The surface this antibody Fv covered on HlyU, a transcriptional activator from Rhodobacterales, was a helix face together with a neighboring strand and loop, mixing small hydrophobic patches with glutamines and charged side chains. The structures were all computed rather than measured, so read every effect on binding as a prediction.

Target, possibly a single domain of the protein: MSWLGKFFGGGKSERGDSAPAEAASVEHKGHRITPTPQAEGKTYRLAARIERDGKVHTLIRADTFTDPQEASQAAIAKARQVIDEQGASLYG

Starting Fv: VH: QVQLVQSGAEVKKPGASVKVSCKGSGYTFSRITIHWVRQAPGQRLEWIGEILAVISYTKYNQKFKGRVTLTVDISASTAYMELSSLRSEDTAVYYCARLLVTASGADALDIWGQGTLVTVSS VL: DVVMTQSPLSLPVTPGEPASISCRSSQSLLDSYGQNFLNWYLQKPGQSPQLLIYGASNRASGVPDRFSGSGSGTDFTLKISRVEAEDVGVYYCMQGLGTPYTFGQGTKVEIK

A model of the two together, with the target as the first chain:
């Protein structure tokens, strides 16, 4: 999911702050949480990447927000909650 | 260990307001989403709204928008639902419930309060 | 709003026999990651709802394995392989894909 690497200098798209943006990551119980809110027109879908010891879990939810900072904060809150509930079993 | 305990039954007249409390224990209340659901006698369950206190996020069923307010007192680990301009059709059992955030992504309401009967009669 | 339709609405059962409850949504509940936002709840007489199944097919903690869920998209089924007396109550499906979140009408399971 690194379509940012697909900017070949000059590509244009109709995006409303569009592309999955990475906010600063936080740590929780040894897991790294990186919010990745997904632009869907004028709203942002709650999303995050959760990582530990080279394992990755992608957290996506139906929740949408008009403010990408709110989407990121909600993503961190839900990521912390799922880590608390599931621990290492989060990675399968 | 994890519990949601709601305030007791209420009897109200039409036009009044009611505020139902939902006190949680067993984890950090600020990081969970609380949902509110009601059930009128003989009717299906009806979603009212949700609140995630840490970011002041609320979402309401538009049927109730303008009459319902959800809040959380984080320090008291207590969520509140206030419903104003009560009508007889608001007579129902009101539930709070915790959102379980699942690894699969299909989140669910796994812990429910015991319910609060609100009766609206003249 | 997504309309959730259950059938049957009343289900008299004999203990030890199987039971099956259908739930249909007016829109697909399948997201782009292949997750179905469909949950099942049981409300026993005089009690709050309790979670049985989440994500169409995952049993919640503590739920006996005689309960199973299946289906995808718009059509979902809850099965009880051998009904026990403690299984009486009203069963609800719920969609969690879009707000307002909505419930089916309920299926009342009772001993005949």
């Amino acid at each position: 999911m690194s379509w940012l690497g697909k900017f070949f200098g000059g590509g244009k798209s109709e995006r409303g702050d569009s592309a999955p943006a990475e906010a600063a990551s936080v740590e929780h119980k040894g897991h790294r949480i990186t919010p990745t809110p997904q632009a869907e027109g004028k709203t942002y879908r709650l999303a995050a990447r959760i990582e530990r010891d080279g394992k990755v879990h992608t957290l996506i939810r139906a929740d949408t927000f008009t403010d990408p900072q709110e989407a990121s904060q909600a993503a961190i809150a839900k990521a912390r909650q799922v880590i608390d509930e599931q621990g290492a079993s989060l990675y399968g | 260990q994890v519990q949601l305990v709601q305030s007791g039954a209420e009897v109200k007249k039409p036009g009044a307001s009611v505020k139902v409390s939902c006190k949680g224990s067993g984890y950090t209340f600020s990081r969970i989403t609380i949902h509110w659901v009601r059930q009128a006698p003989g009717q299906r369950l009806e979603w009212i709204g949700e609140i995630l206190a840490v970011i002041s996020y609320t979402k309401y069923n538009q049927k109730f928008k303008g009459r319902v307010t959800l809040t959380v007192d984080i320090s008291a680990s207590t969520a509140y639902m206030e419903l104003s301009s009560l009508r007889s059709e608001d007579t129902a059992v009101y539930y709070c419930a915790r959102l379980l955030v699942t690894a699969s992504g299909a989140d669910a309401l796994d812990i429910w309060g015991q319910g609060t009967l609100v009766t609206v009669s003249s | 709003d997504v309309v959730m339709t259950q059938s049957p609405l009343s289900l008299p059962v004999t203990p030890g026999e199987p039971a099956s409850i259908s739930c249909r949504s007016s829109q697909s509940l399948l997201d782009s990651y292949g997750q179905n936002f469909l949950n099942w709840y049981l409300q026993k007489p005089g009690q709050s709802p309790q979670l049985l199944i989440y994500g169409a097919s995952n049993r919640a903690s503590g739920v006996p394995d005689r309960f199973s869920g299946s289906g995808s998209g718009t059509d979902f089924t809850l099965k009880i392989s051998r009904v026990e007396a403690e299984d009486v109550g009203v069963y609800y499906c719920m969609q969690g894909l879009g707000t307002p979140y909505t419930f089916g009408q309920g299926t009342k399971v009772e001993i005949k």

Binder residues carry H: or L: for the heavy or light chain, and target residues have no prefix. Numbering is sequential along each chain and follows no antibody scheme.

At the start, CDR-H3 set H:V101 against K78, Q81 and V82, while H:D107 formed salt bridges with R61 and K78. CDR-H2 covered F65 and the helix around A74, and CDR-L1 reached I60 and A62. Each round mutated the incumbent, meaning the best design so far.

Round 1 made H:L99W and H:A103I in CDR-H3. The leucine had a backbone hydrogen bond to Q81, and the alanine only grazed H57, V82, Q86 and L90. The pair came out ahead in the prediction and became the incumbent. H:W99 kept that bond, while H:I103 packed against Q86, S89 and L90 and bonded to Q86 through its backbone. H:V101 gained backbone bonds to Q81 and Q86, though H:D107 lost K78. Isoleucine plausibly filled space that alanine could not reach, but neither mutation was tested alone.

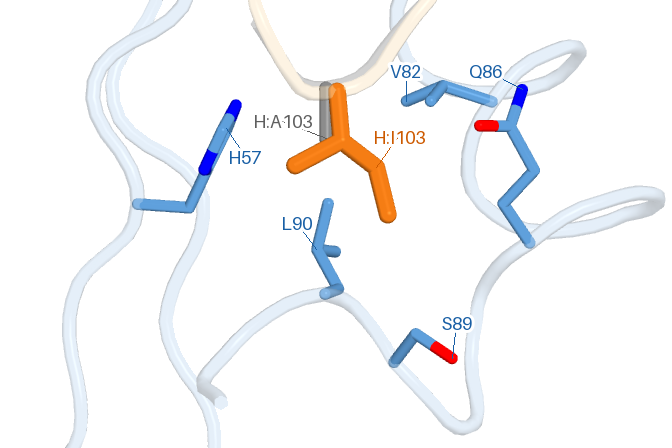
H:A103I with H57, V82, Q86, S89 and L90, showing the old side chain in gray, the new one in orange and target residues in blue. These views use one predicted model apiece and draw its polar contacts as dashes; the text goes by what most predictions agree on, which may be fewer bonds.

Round 2 combined H:I32M in CDR-H1 with H:L100F in CDR-H3. The isoleucine rested on Q81, and the leucine brushed Q81, E85 and Q86. This variant ranked far worse and was dropped. H:F100 packed against Q86, but H:M32 hardly reached Q81 and H:V101 lost its backbone bond there. Loosening around Q81 may have outweighed the added contact.

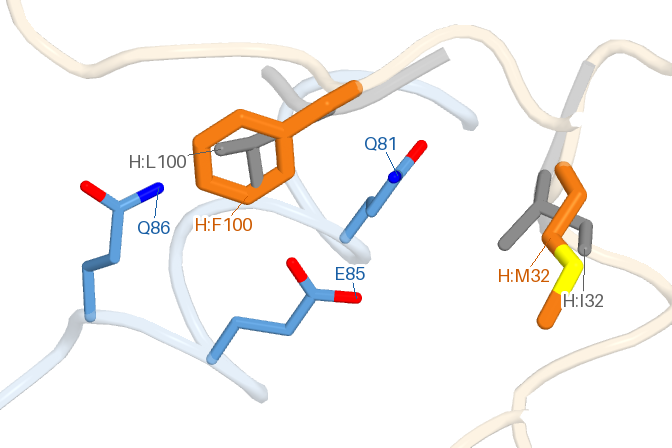
H:L100F and H:I32M beside Q81, E85 and Q86.

Round 3 tried H:Y57F in CDR-H2, where the tyrosine lay against F65, and L:L97F in CDR-L3, where the leucine skimmed A62. Together they were predicted to diminish binding greatly, so the incumbent stayed. Both phenylalanines kept the old contacts, while H:V101 again lost its bond to Q81. The local contacts did not explain so large a drop.

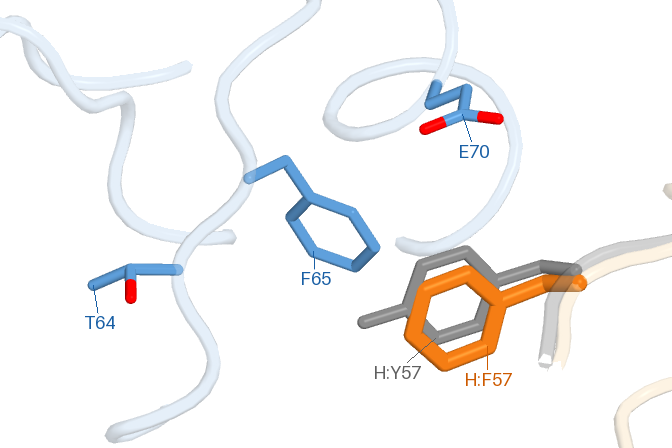
H:Y57F with T64, F65 and E70.

Round 4 paired H:L52I in CDR-H2 with H:G105D in CDR-H3. The leucine covered A74 and A77, and the glycine lightly touched R61. The variant came out far behind in the prediction and was discarded. It could not be placed on the target with confidence, leaving no contacts to interpret. Aspartate might seem a natural partner for R61, but glycine takes little room and permits unusual backbone angles, either of which the loop may have needed.

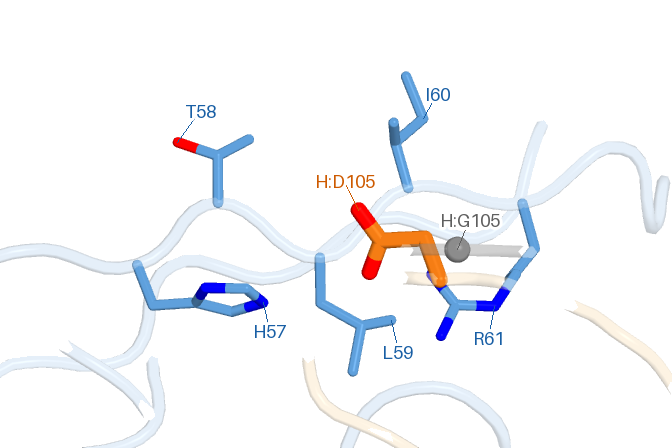
H:G105D laid onto the incumbent's pose, near H57, T58, L59, I60 and R61.

Round 5 brought H:I32F and, in CDR-L1, L:F37Y. H:I32 sat against Q81, while L:F37 by then had no stable contact with the target. The combination ranked better, and both mutations were carried forward. H:F32 spanned Q81 and E85, and L:Y37 settled on A62. H:R31 also reached Q81 and L:Y33 hydrogen-bonded to Q38, although the salt bridge from H:R98 to E85 disappeared. A flat ring at H:32 may have covered the long polar side chains better than isoleucine or methionine, but the light-chain change could equally have contributed.

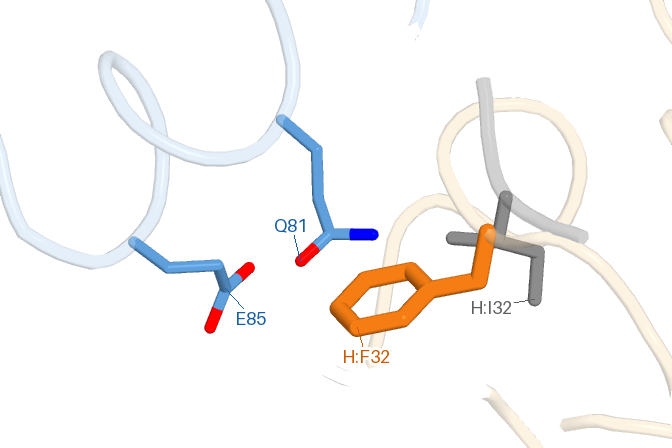
H:I32F next to Q81 and E85.

Round 6 introduced H:W99F and L:Y33L. The tryptophan's backbone bonded to Q81, and the tyrosine both bonded to Q38 and leaned on I60. Predicted binding diminished sharply, and neither mutation was kept. H:F99 only grazed K78 and Q81, and L:L33 retained I60 but had no hydroxyl to offer Q38. H:R31 also stopped packing against R80 and D84. The lost hydrogen bonds were a plausible cost, which a restored bridge from H:D107 to K78 apparently did not offset.

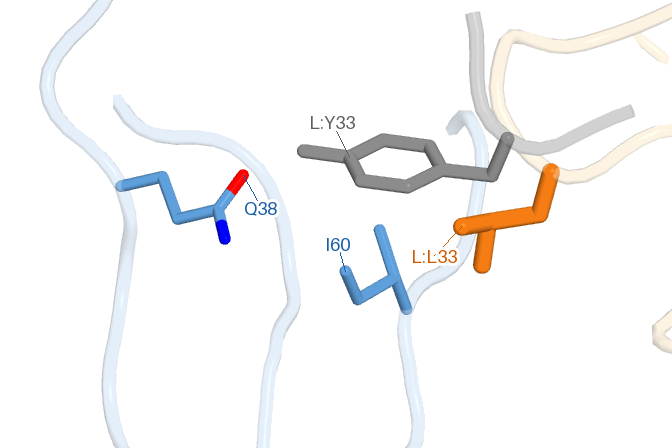
L:Y33L with Q38 and I60.

Round 7 put H:T102H together with H:G105D. The threonine made a backbone hydrogen bond to R61, which the glycine just brushed. This pair ranked far worse and was set aside, with no reliable binding pose. Larger residues may have crowded the loop near R61. Since rounds 4 and 7 shared H:G105D, suspicion fell on the aspartate, though it was never isolated.

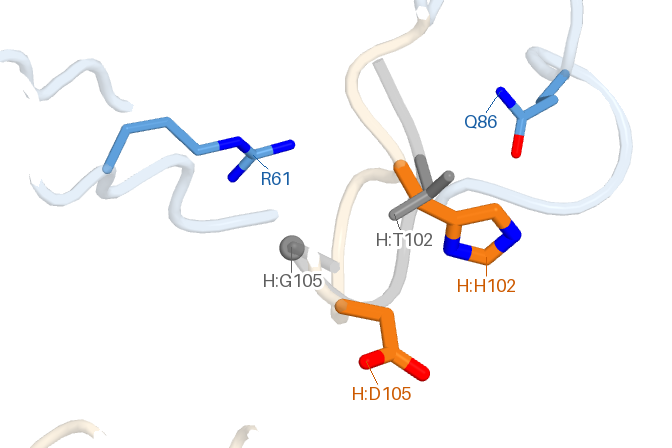
H:T102H and H:G105D overlaid on the incumbent's pose, with R61 and Q86.

Round 8 tested H:I55T and H:V101N. The CDR-H2 isoleucine contacted Q73, while the valine nestled among K78, Q81 and V82 with backbone bonds to Q81 and Q86. The prediction put the variant far behind the incumbent, and its placement was uncertain. Both mutations replaced hydrophobic side chains with polar ones, which are costly to bury without hydrogen-bond partners, and that was a likely source of the loss.

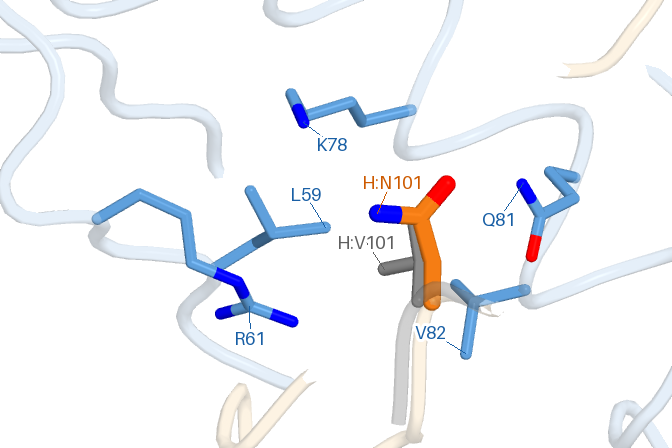
H:V101N laid onto the incumbent's pose, among L59, R61, K78, Q81 and V82.

Round 9 made H:L52M and H:W99L, the latter restoring the starting residue. H:L52 now only skimmed A77, and H:W99 held its backbone bond to Q81. The pair was predicted to boost binding and became the incumbent. H:M52 packed against A74 and K78, and H:L99 kept the Q81 bond, so that bond did not require tryptophan. H:G105 gained a backbone bond to R61, and H:D107 regained K78. In exchange, the bonds from H:I103 to Q86 and from L:Y33 to Q38 were lost, and H:E50 approached the like-charged D63. Methionine's flexible, unbranched chain may have fitted the helix better than leucine or isoleucine.

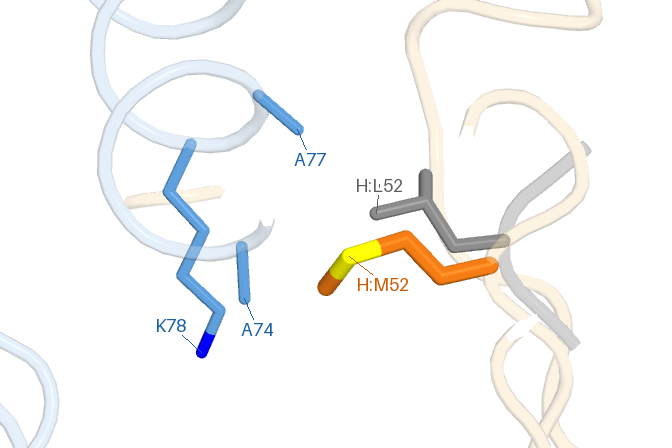
H:L52M alongside A74, A77 and K78.

Round 10 combined H:R31L with H:I103A. The CDR-H1 arginine formed a salt bridge with D84 and lay along Q81 and R80, despite sharing the latter's charge. The isoleucine covered Q86, S89 and L90. The result ranked far worse and was not kept. H:L31 packed against R80 and made a backbone bond to Q81, but the salt bridge was gone. H:A103 made only glancing contacts, and H:V101 lost its bond to Q86. This mirrored round 1 and suggested that bulk at H:103 helped seat the loop.

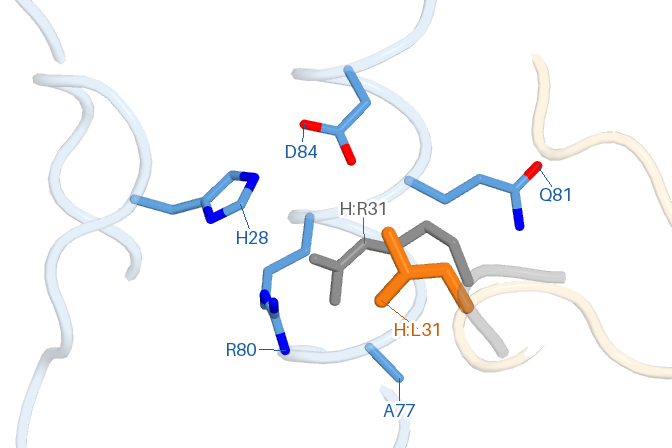
H:R31L with H28, A77, R80, Q81 and D84.

Round 11 tried H:R31Y, replacing the same partner of D84, and L:G96D, at a CDR-L3 glycine that grazed A62. It came out behind in the prediction, leaving the incumbent in place. H:Y31 spread over H28, R80, Q81 and D84 with a backbone bond to Q81, while L:D96 found no lasting contact and H:G105 lost its bond to R61. Broader packing seemingly could not make up for the missing polar interactions.

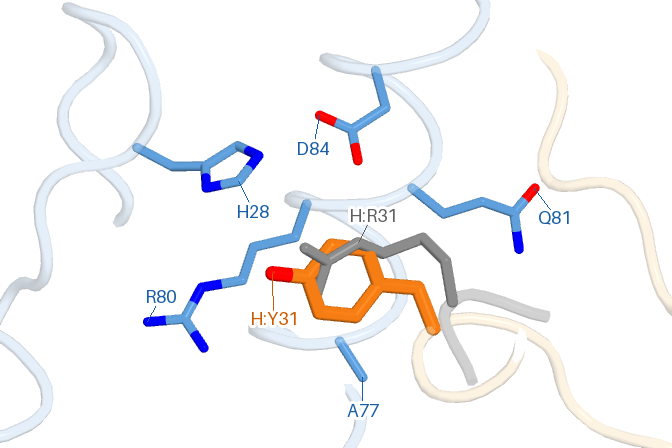
H:R31Y with H28, A77, R80, Q81 and D84.

Round 12 paired H:K59Q with H:V101H. The CDR-H2 lysine hydrogen-bonded to the backbone of T64, and the valine occupied its site among K78, Q81 and V82. Binding was predicted to diminish greatly, and the variant was dropped. No dependable pose emerged. Histidine was probably too large and polar for the valine's site, although shortening the lysine may also have mattered.

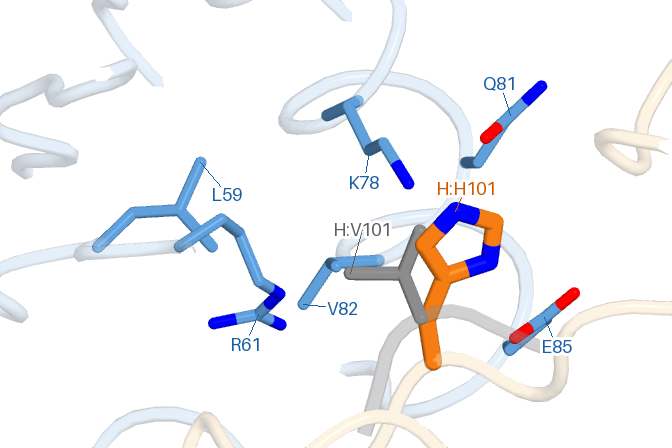
H:V101H overlaid on the incumbent's pose, with L59, R61, K78, Q81, V82 and E85.

Round 13 brought H:L99W and H:I103M. The leucine's backbone bonded to Q81, and the isoleucine lay against Q86, S89 and L90. Compared with the incumbent, this ranked far worse. H:W99 lacked the Q81 bond this time, H:M103 no longer packed against S89, and H:R31 lost its packing with R80 and Q81. H:L99W had been part of an improvement in round 1, so either methionine fitted poorly or the tryptophan's effect depended on its neighbors.

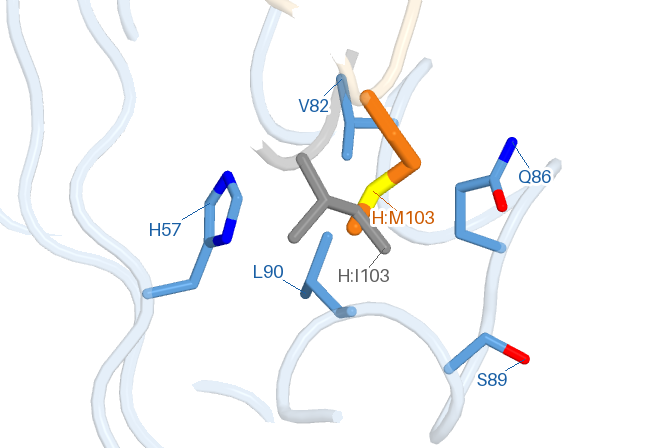
H:I103M near H57, V82, Q86, S89 and L90.

Round 14 tested H:R31L with L:S32L. The arginine engaged R80, Q81 and D84, whereas the CDR-L1 serine had no consistent contact. The pair came out behind in the prediction and was discarded. H:L31 packed against the arginine's former partners and bonded to Q81 through its backbone, and L:L32 stayed out of contact. That made the missing D84 salt bridge the likeliest cause, in line with rounds 10 and 11.

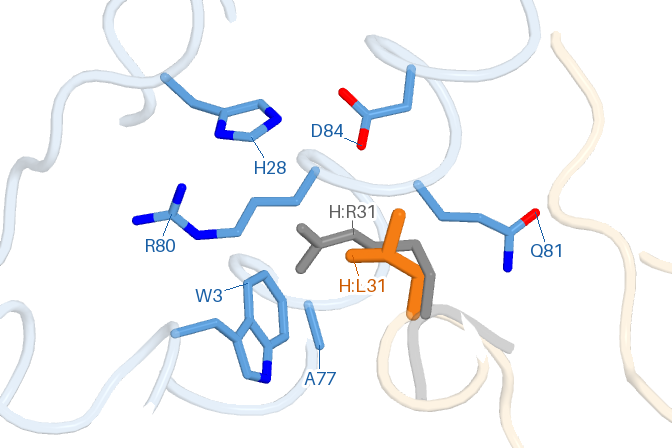
H:R31L with W3, H28, A77, R80, Q81 and D84.

Round 15 made H:M52L and H:V101T. The methionine rested on A74 and K78, and the valine on K78, Q81 and V82. The variant ranked far worse and was rejected, with no trustworthy placement on the target. Leucine at H:52 had supported a pose in earlier designs, which pointed toward the threonine. It has nearly valine's shape, so a hydroxyl in place of a methyl may have been enough to upset this site.

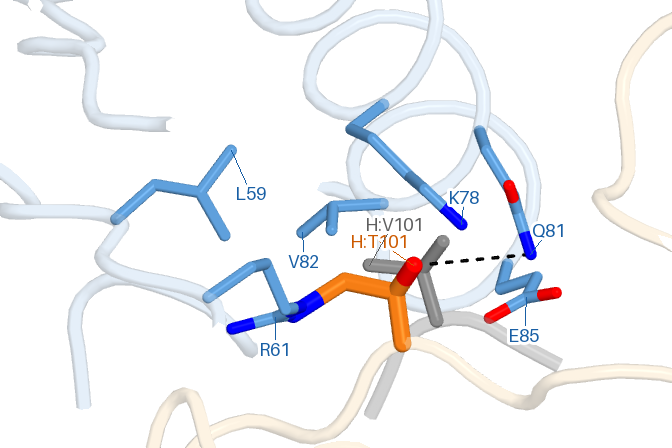
H:V101T laid onto the incumbent's pose, with L59, R61, K78, Q81, V82 and E85.

The best design overall came from round 9 and differed from the start by H:I32F, H:L52M, H:A103I and L:F37Y. It ranked far better than the start, and its interface was predicted with confidence.

Its sequence: VH: QVQLVQSGAEVKKPGASVKVSCKGSGYTFSRFTIHWVRQAPGQRLEWIGEIMAVISYTKYNQKFKGRVTLTVDISASTAYMELSSLRSEDTAVYYCARLLVTISGADALDIWGQGTLVTVSS VL: DVVMTQSPLSLPVTPGEPASISCRSSQSLLDSYGQNYLNWYLQKPGQSPQLLIYGASNRASGVPDRFSGSGSGTDFTLKISRVEAEDVGVYYCMQGLGTPYTFGQGTKVEIK

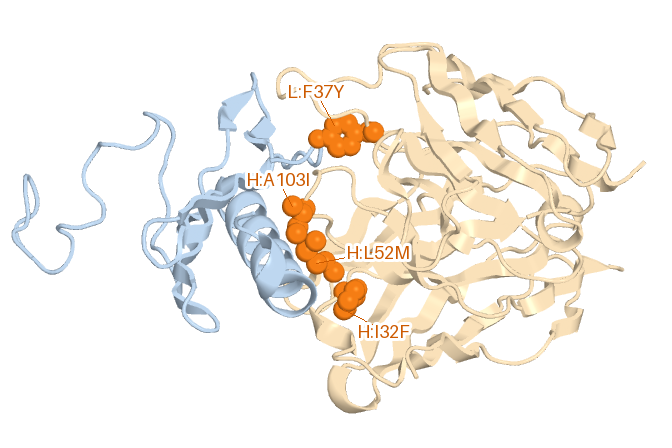
The whole final complex, with the target in pale blue, the binder in pale orange and side chains that differ from the start as orange spheres.

Against this target, the predictions favored an interface centered on CDR-H3, with a small nonpolar valine at H:101 against K78, Q81 and V82, and a bulkier isoleucine at H:103 over Q86, S89 and L90. Backbone hydrogen bonds tied the loop to Q81, Q86 and R61, and at H:99 keeping the Q81 bond tracked the ranking better than side-chain identity did. Around that core they favored an aromatic ring at H:32, a flexible hydrophobe at H:52, and tyrosines at H:57, L:33 and L:37 facing F65, I60 and A62. The preferred design also matched charges, with H:R31 opposite D84 and H:D107 opposite R61 and K78.

Because mutations came in pairs, each preference remained an inference. The predictions argued most consistently against polar residues at H:101, aspartate in place of H:G105, removing the charge at H:31, and trading H:I103 for alanine or methionine.